A binder for the DUF3662 domain-containing protein from Micromonospora faced a mixed chemical problem. The site, built mostly from strands, combined acidic side chains, nonpolar patches and exposed backbone, and covering any polar group meant replacing the hydrogen bonds it had made with water. All structures here, and every verdict on whether a swap helped, hurt or left binding alone, were computed rather than measured.

Target sequence: MHMWNFLRDLAIHIQAAIGDYGQVRVTGQNEKITVEVAPKVPGPCRLAAFLQDEDEITIEFGEMSILDFHGQAAEDLQDACRQAVDAIIDGKVSETVYVKKGVPVRAVAQLRLPDRSITVHTRMGVAPFSRKGVTHDYLPYVTR

Starting minibinder, 78 residues: MKVRESELSERKARFLLRLYARVRPPPDFIIYDPDLGPQFHIMQEVIIERPGRPDLIIRTLFIVDLDTRKAEAISVEN

Structure prediction before any mutation:
């Protein structure tokens, strides 16, 4: 099964999970397919899923964060990606953005999956550690 | 320890360029290489914590060529 078929199936899964609380947009074809997910109201975490190459899935999420899934058998990689996406749309994600002189210089995102926690640190260039950041505790798409 | 180098897709390069645009860079965020021209560097560290297992840590240097608008990555996994 080609990896872009997984992304098509992922888009269907997400749309079913979030219903009318968000929009799923699929663009491109085959290896250039992109799945974009956005909430209809502020609060939940937006994301995009696409192929970096035939063996690597990339998830962009939130303000500054990116996760790559590679180096595993295809089914394990797809399962990890699906779990991360589920965590994001279920609001099990936070992102703290640190600024210096009005410029975002660093971000720290955390995803809470059922059996693990993933932390993504992002730093621009050699910028030093800045002041306390602004934390986005993202909401689930579906509220109740 | 595994080392991986890759050229990034256009989509991922655009994402990194959007991060560059948000910094509206003071010159000190740009690295001037005499052979390669101006570059924007982004450091990433991904930490995966699982109960009862050692942490998996992946450190990545993203290198964005500001003239060509292409990017590459160099990653090290513990």
């Amino acid at each position: 099964m080609h990896m872009w078929n997984f992304l098509r199936d992922l888009a269907i899964h997400i749309q079913a999970a979030i219903g009318d609380y968000g929009q799923v947009r699929v663009t491109g074809q085959n290896e250039k397919i992109t799945v974009e997910v956005a909430p209809k109201v502020p609060g939940p975490c937006r994301l995009a899923a696409f192929l970096q190459d035939e063996d690597e899935i990339t998830i962009e999420f939130g303000e500054m964060s990116i996760l790559d899934f590679h180096g595993q058998a295809a089914e394990d990689l797809q399962d990890a990606c699906r779990q991360a996406v589920d965590a994001i749309i279920d609001g099990k994600v936070s992102e703290t953005v640190y600024v210096k002189k009005g410029v975002p210089v660093r971000a720290v995102a955390q995803l809470r999956l059922p059996d693990r926690s993933i932390t993504v640190h992002t730093r621009m260039g050699v910028a030093p550690f800045s002041r306390k950041g602004v934390t986005h505790d993202y909401l689930p798409y579906v509220t109740r | 320890m595994k080392v991986r180098e890759s050229e990034l897709s256009e989509r991922k390069a655009r994402f990194l360029l959007r991060l560059y645009a948000r910094v509206r860079p003071p010159p000190d965020f740009i690295i001037y290489d005499p052979d390669l021209g101006p570059q924007f560097h982004i450091m990433q560290e991904v930490i995966i914590e699982r109960p009862g297992r050692p942490d998996l840590i992946i450190r990545t240097l993203f290198i964005v060529d500001l003239d060509t608008r292409k990017a590459e990555a160099i990653s090290v996994e513990n």

The binder's third strand paired with the target backbone from S117 to G125. Its first helix lay across target F50, E60, M64 and I66, and its first strand reached target Q52, E56 and H70. Each mutant was built from and compared with the incumbent, the best design so far. Swaps always refer to binder residues.

With I42M/R50F, predicted affinity stayed about where it was, and the starting design remained the incumbent. On the third strand, I42 had only grazed the target, whereas methionine rested against target T122 and M124. In the following loop, phenylalanine leaned on target R116 as arginine had. The added packing brought no evident net benefit.

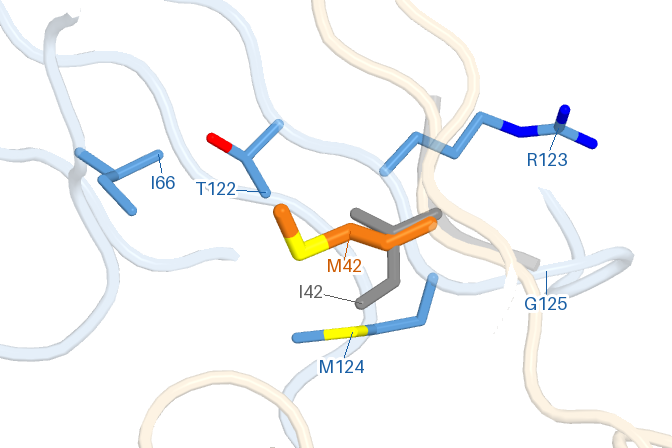
I42M near target T122 and M124, with the old side chain gray, the new one orange and target residues blue. The close-ups each come from a single predicted structure, whose polar contacts are dashed; a bond that most other predictions lack is treated as absent in the text.

For R4L/E45F, modelled binding deteriorated relative to the incumbent. R4, on the first strand, had formed a salt bridge with target E56 and lain against H70, but leucine found no lasting partner. Binder F45 kept its backbone pairing with target H121 and added packing there. Losing the charge pair may have outweighed that addition.

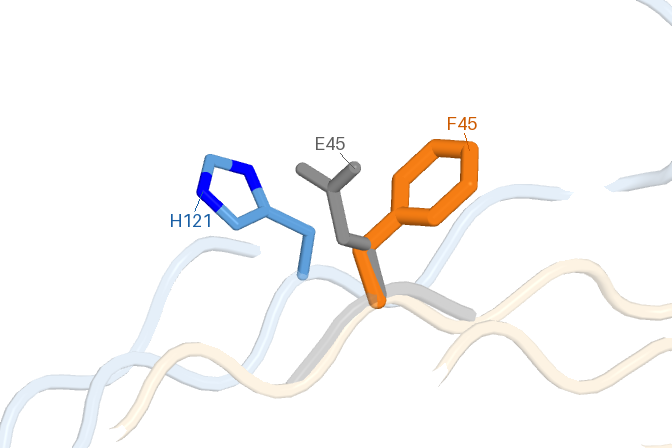
E45F beside target H121.

Edited by K12R/Q44F, the binder was expected to bind far less strongly. Helix residue K12 had sat among target F50, Q52, T58 and I66 while bridging to E56 and D68, and Q44 on the third strand had hydrogen-bonded to the backbone of target I66. The mutant could not be placed reliably, so its contacts were unknown. Arginine's broader tip may have fitted poorly, and a phenylalanine side chain could not have supplied glutamine's hydrogen bond.

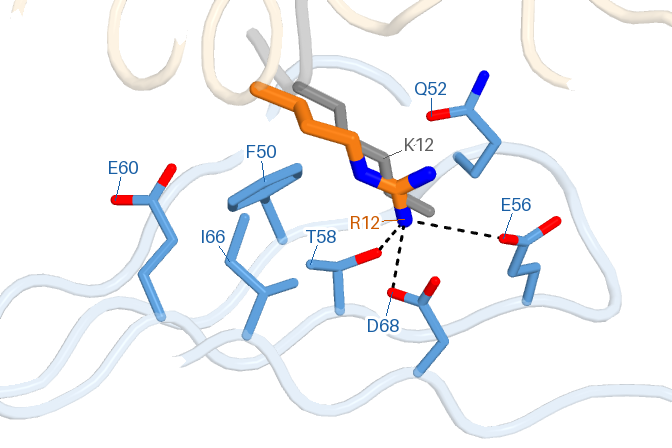
K12R among target F50, E56, T58 and D68.

R4F/F62Y was evaluated for binding, and the computed call was unfavorable. Like leucine, phenylalanine at position 4 gave up target E56 and H70. On the fourth strand, the hydroxyl of Y62 turned a glancing contact with target D68 into a hydrogen bond. Elsewhere, binder I42 gained packing on target M124, while I48 lost it on target R116. The missing arginine was again a plausible cause.

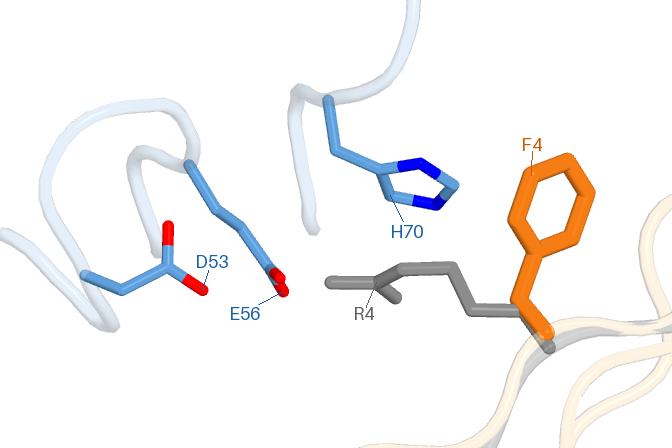
R4F near target D53, E56 and H70.

Modeling suggested that I47T/F62Y cost the binder affinity. Y62 again bonded to target D68, I42 again met target M124, and T47 preserved the third strand's backbone bond to target T119. These contacts did not explain the decline. Tyrosine had now appeared in two poorer mutants, though never alone.

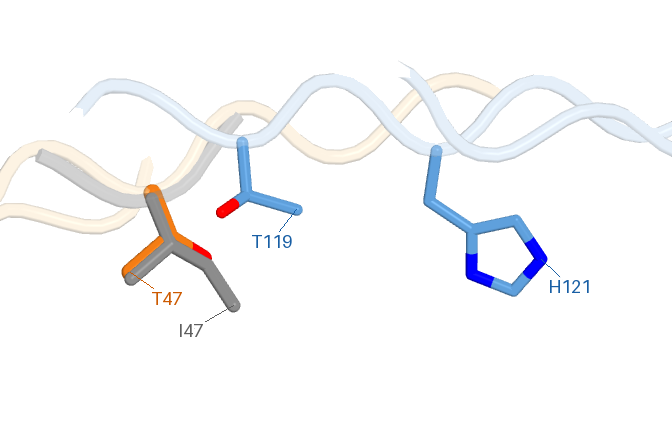
I47T beside target T119 and H121.

With R11Y/I48H made, the binder was predicted to bind about equally well, so the incumbent stood. In the helix, tyrosine surrendered arginine's salt bridges to target E36 and E60, but kept target F50 and reached K32. On the third strand, histidine retained isoleucine's packing against target R116 and I118, adding contact with A73 and a hydrogen bond to R116. Binder K12 and V46 slipped off target I66 and L67, respectively. Gains and losses apparently cancelled.

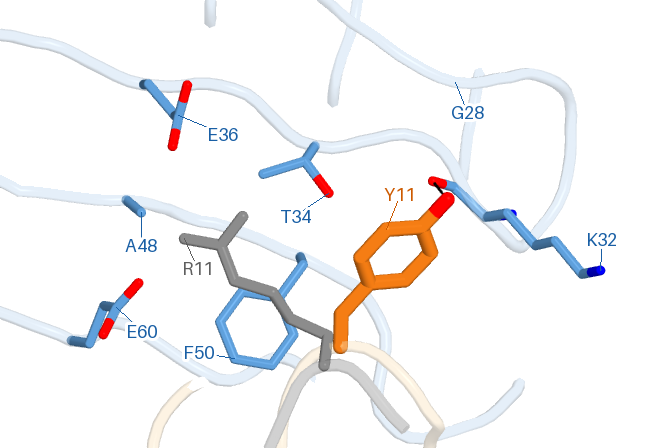
R11Y among target K32, E36, F50 and E60.

With F29Q/E45L, predicted affinity increased, and this mutant became the incumbent. Loop residue F29 had rested on target V105, M124 and A127, whereas glutamine merely brushed that region. L45 kept the backbone bond to target H121 and also packed against it, while binder F40 gained contact with target G125 and I42 with target M124. Leucine may have offered the histidine ring a better nonpolar surface than glutamate, or the loop change may have let the strand settle. Neither swap was tested alone, and both were carried forward.

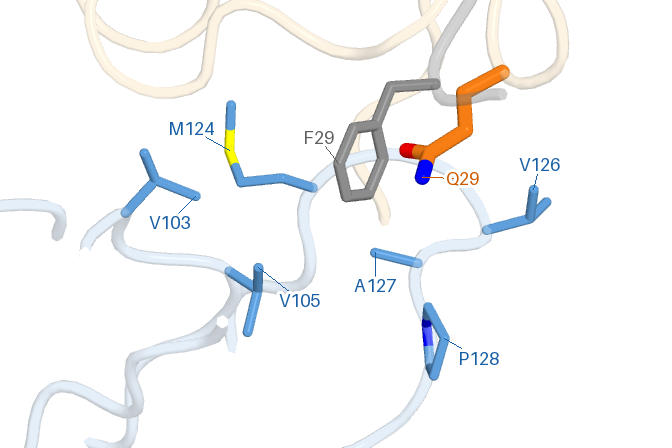
F29Q near target V105, M124, V126 and A127.

For F40R/R50M, modelled binding deteriorated sharply against the new incumbent, and no trustworthy complex emerged. F40 had covered target M124 and G125 at one end of the paired strand, and R50 had lain on target R116 just past the other. Since an earlier mutant had tolerated an uncharged residue at 50, suspicion fell more on placing a charge against the target's methionine.

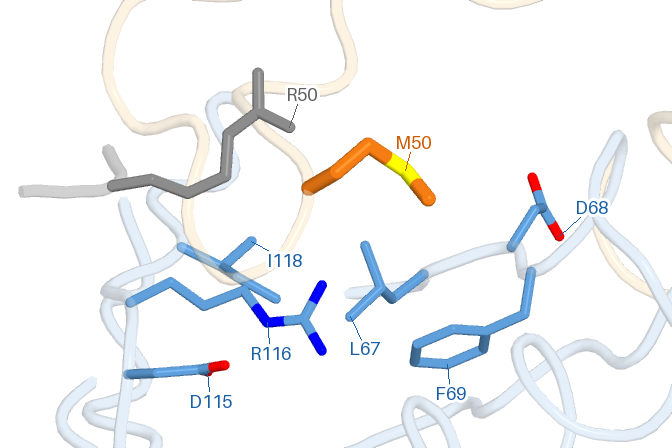
R50M, laid onto the incumbent's pose, near target D115, R116 and I118.

Edited by F15H/F40L, the binder was expected to bind less strongly. Helix residue F15 had spanned target E60, M64 and I66; histidine hydrogen-bonded to E60 but let go of M64. Leucine at 40 held target M124 without reaching G125. Binder K12, R18 and L19 also lost their respective contacts with target I66, E60 and M124, suggesting that the smaller side chains left the helix less well seated.

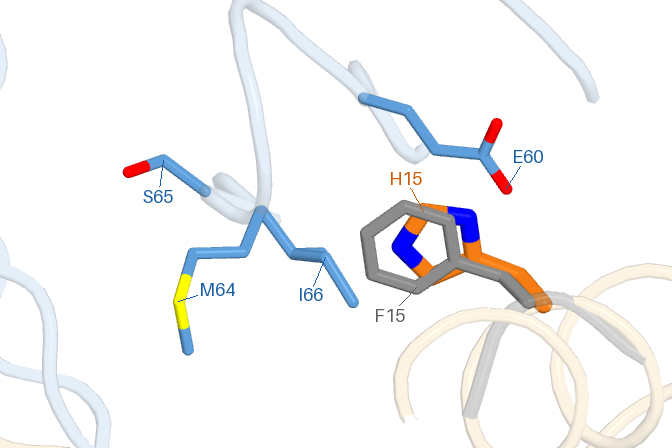
F15H beside target E60, M64 and I66.

When F15D/L19H was evaluated, the computed call on binding was unfavorable. Aspartate abandoned phenylalanine's contacts with target M64 and I66 and put a negative charge beside E60. Histidine at 19 stayed on target M64 and bonded to its backbone, but lacked leucine's contact with M124. Binder R11 gained a hydrogen bond to target T34, yet both R11 and R18 lost their bridges to target E60, and K12 left target I66. Charge repulsion and poorer nonpolar cover probably both contributed.

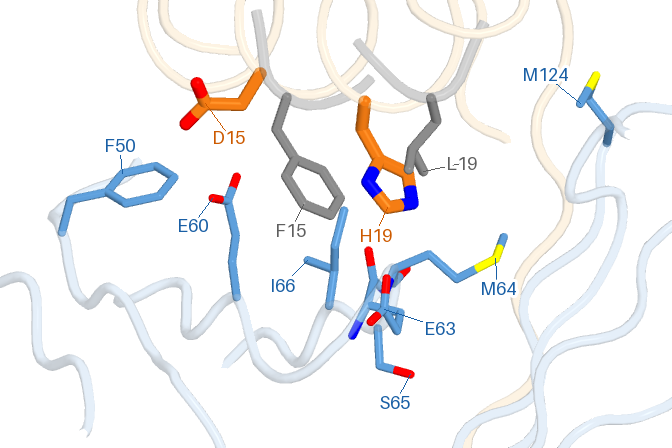
F15D/L19H near target E60, M64, I66 and M124.

Modeling suggested that the binder lost affinity upon E7L/Q29V. On the first strand, leucine kept the backbone hydrogen bond to target Q52. Valine lost even glutamine's light touch on the target, and binder F40 came away from target G125. The loop may have influenced the strand's seating, but such small changes explained the result only weakly.

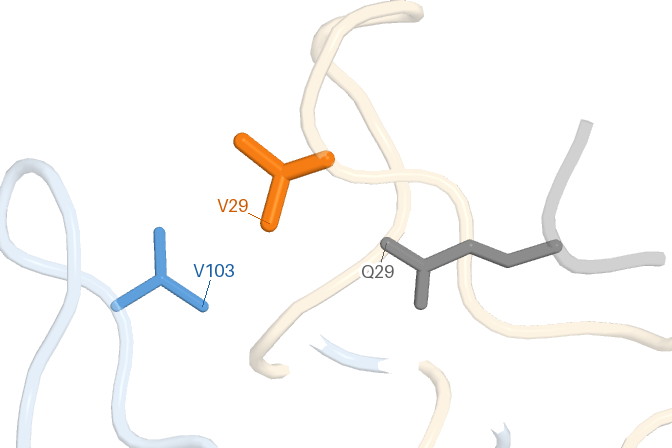
Q29V near target V103, with the old binder laid onto the new pose.

With R4Y/F40S made, the binder was predicted to bind far worse, and its position on the target became uncertain. In the incumbent, R4 had bridged to target D53 and E56, and F40 had covered target M124 and G125. Tyrosine lacked the charge and serine the nonpolar bulk, so two separate anchors had probably weakened at once.

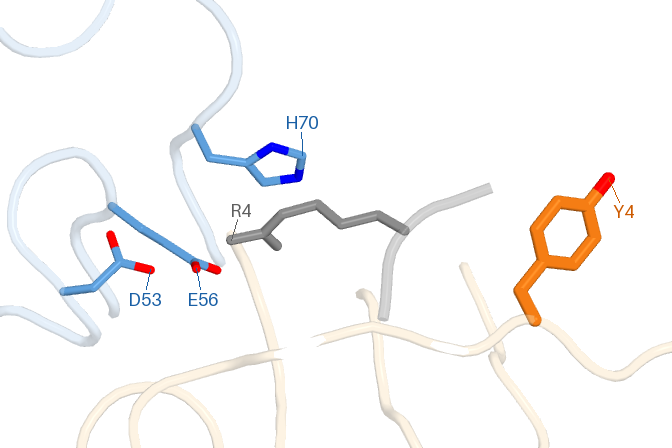
R4Y, laid onto the incumbent's pose, near target D53, E56 and H70.

With E49D/R50Y, predicted affinity fell steeply. E49 had closed the paired strand with a backbone bond and a further hydrogen bond to target S117, next to R50 on target R116. The shorter aspartate, generally a poor strand former, might have frayed this end. Without a dependable model of the complex, however, tyrosine could not be cleared.

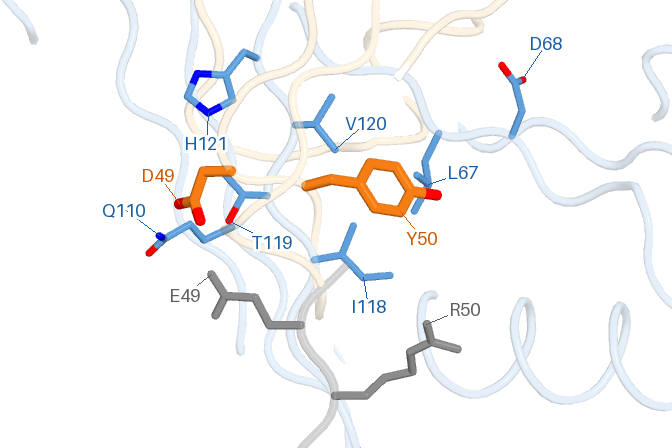
E49D/R50Y, laid onto the incumbent's pose, with target L67, D68 and I118 to H121.

For S9H/K12R, modelled binding deteriorated greatly. In the loop before the helix, histidine kept the backbone bond to target Q52 and added packing on target F50, but lost serine's other hydrogen bond to Q52. Arginine reproduced most of lysine's contacts, missing only the bridge to target E56. These differences seemed modest for so large a drop, although both mutants carrying K12R had now fared very badly, hinting that charge alone was insufficient there.

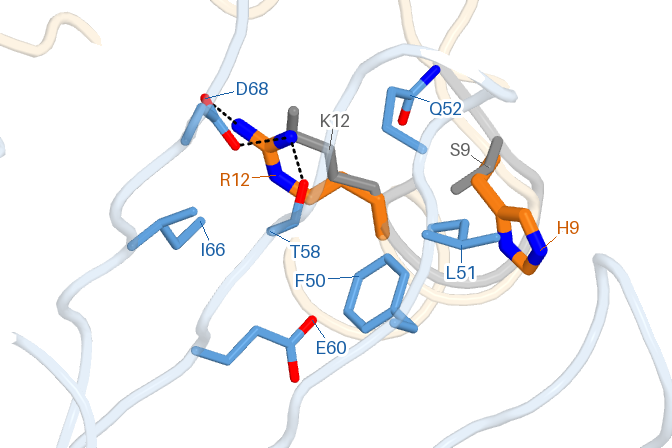
S9H/K12R among target F50, Q52, T58 and D68.

Edited by K12N/R22L, the binder was expected to bind much less strongly. The short, neutral asparagine touched target F50 and bonded to Q52, but reached neither E56 nor D68. Farther along the helix, leucine forfeited arginine's salt bridge and backbone hydrogen bond to target E63. Binder R18 left target E60 and approached the like-charged target R46. Although Q29 gained target V126, E7 and V46 lost their holds on target Q52 and L67. Stripping charge pairs from the helix was the likeliest cause.

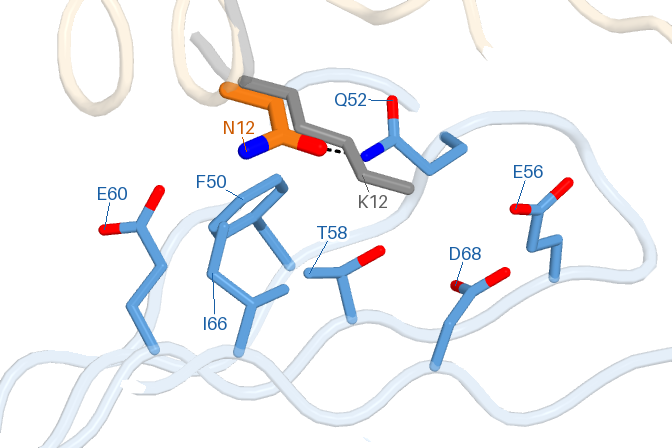
K12N among target F50, Q52, E56 and D68.

L8Y/M43A was evaluated, and the computed call on binding was strongly unfavorable. In the loop, tyrosine pressed on target Q52, which leucine had only skimmed, while binder S9 lost its packing there. On the third strand, alanine retained the backbone bond to target R123 but lost methionine's packing against it. Backbone pairing may have needed that side-chain support, though the bulky tyrosine could also have been responsible.

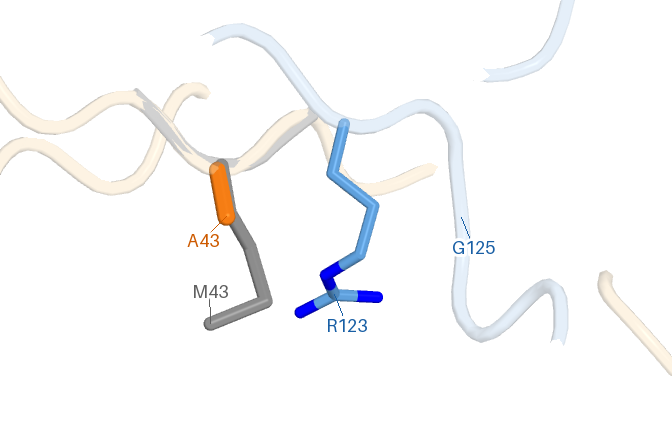
M43A beside target R123 and G125.

Modeling suggested that the binder gained affinity upon S6Q/Y20I, and both swaps were kept. S6, on the first strand, had made no lasting contact, whereas the longer glutamine lay against target Q52 and hydrogen-bonded to E56. Helix position 20 only grazed target M124 with either side chain. Binder R4 added a hydrogen bond to target H70, while S9 lost one to target Q52 and K12 lost its bridge to target E56, so that bridge was apparently dispensable here. Glutamine's reach offered the more visible explanation, but an indirect effect of isoleucine remained possible.

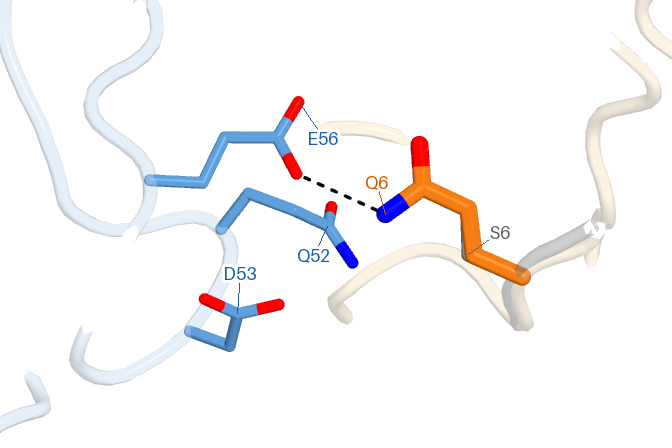
S6Q near target Q52, D53 and E56.

The best design overall thus carried S6Q/Y20I/F29Q/E45L. It was predicted to bind far better than the start, with a confidently modelled interface.

Final sequence: MKVREQELSERKARFLLRLIARVRPPPDQIIYDPDLGPQFHIMQLVIIERPGRPDLIIRTLFIVDLDTRKAEAISVEN

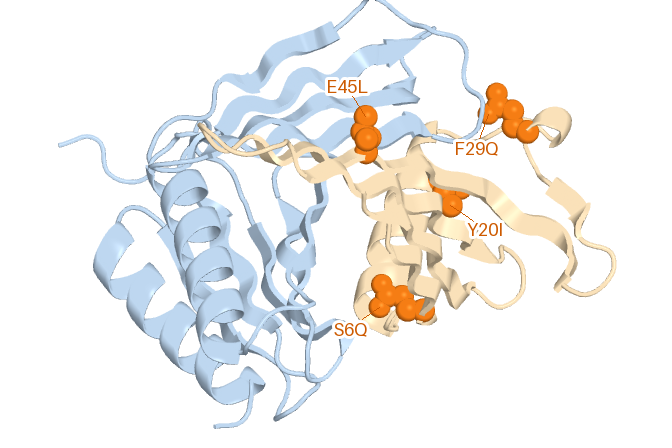
The whole final complex, with the target pale blue, the binder pale orange and the side chains changed from the start as orange spheres.

For this target, the predictions favored a binder strand that paired through positions 41, 43, 45, 47 and 49 and added substantial nonpolar side chains: F40 over target M124, M43 along target R123 and L45 against target H121. On the helix, they favored hydrophobic F15 and L19 over target M64 and its neighbors, surrounded by positive charges, notably lysine at 12 for target D68 and arginines at 18 and 22 for target E60 and E63. Near target E56, the preferred arrangement was arginine at 4 with a long, neutral hydrogen-bonding residue at 6. The best design also had glutamine in the loop at 29 and isoleucine at 20, while positions 11, 42, 48 and 50 allowed some variation.

Because swaps came in pairs, each of these preferences remained an inference. The predictions argued against an acid beside target E60, removing the charge at binder position 4, replacing K12 even with arginine, shrinking or charging F40, and trimming M43 or E49. An extra hydrogen bond was no assurance of improvement, especially when it came at the expense of nonpolar cover or a salt bridge.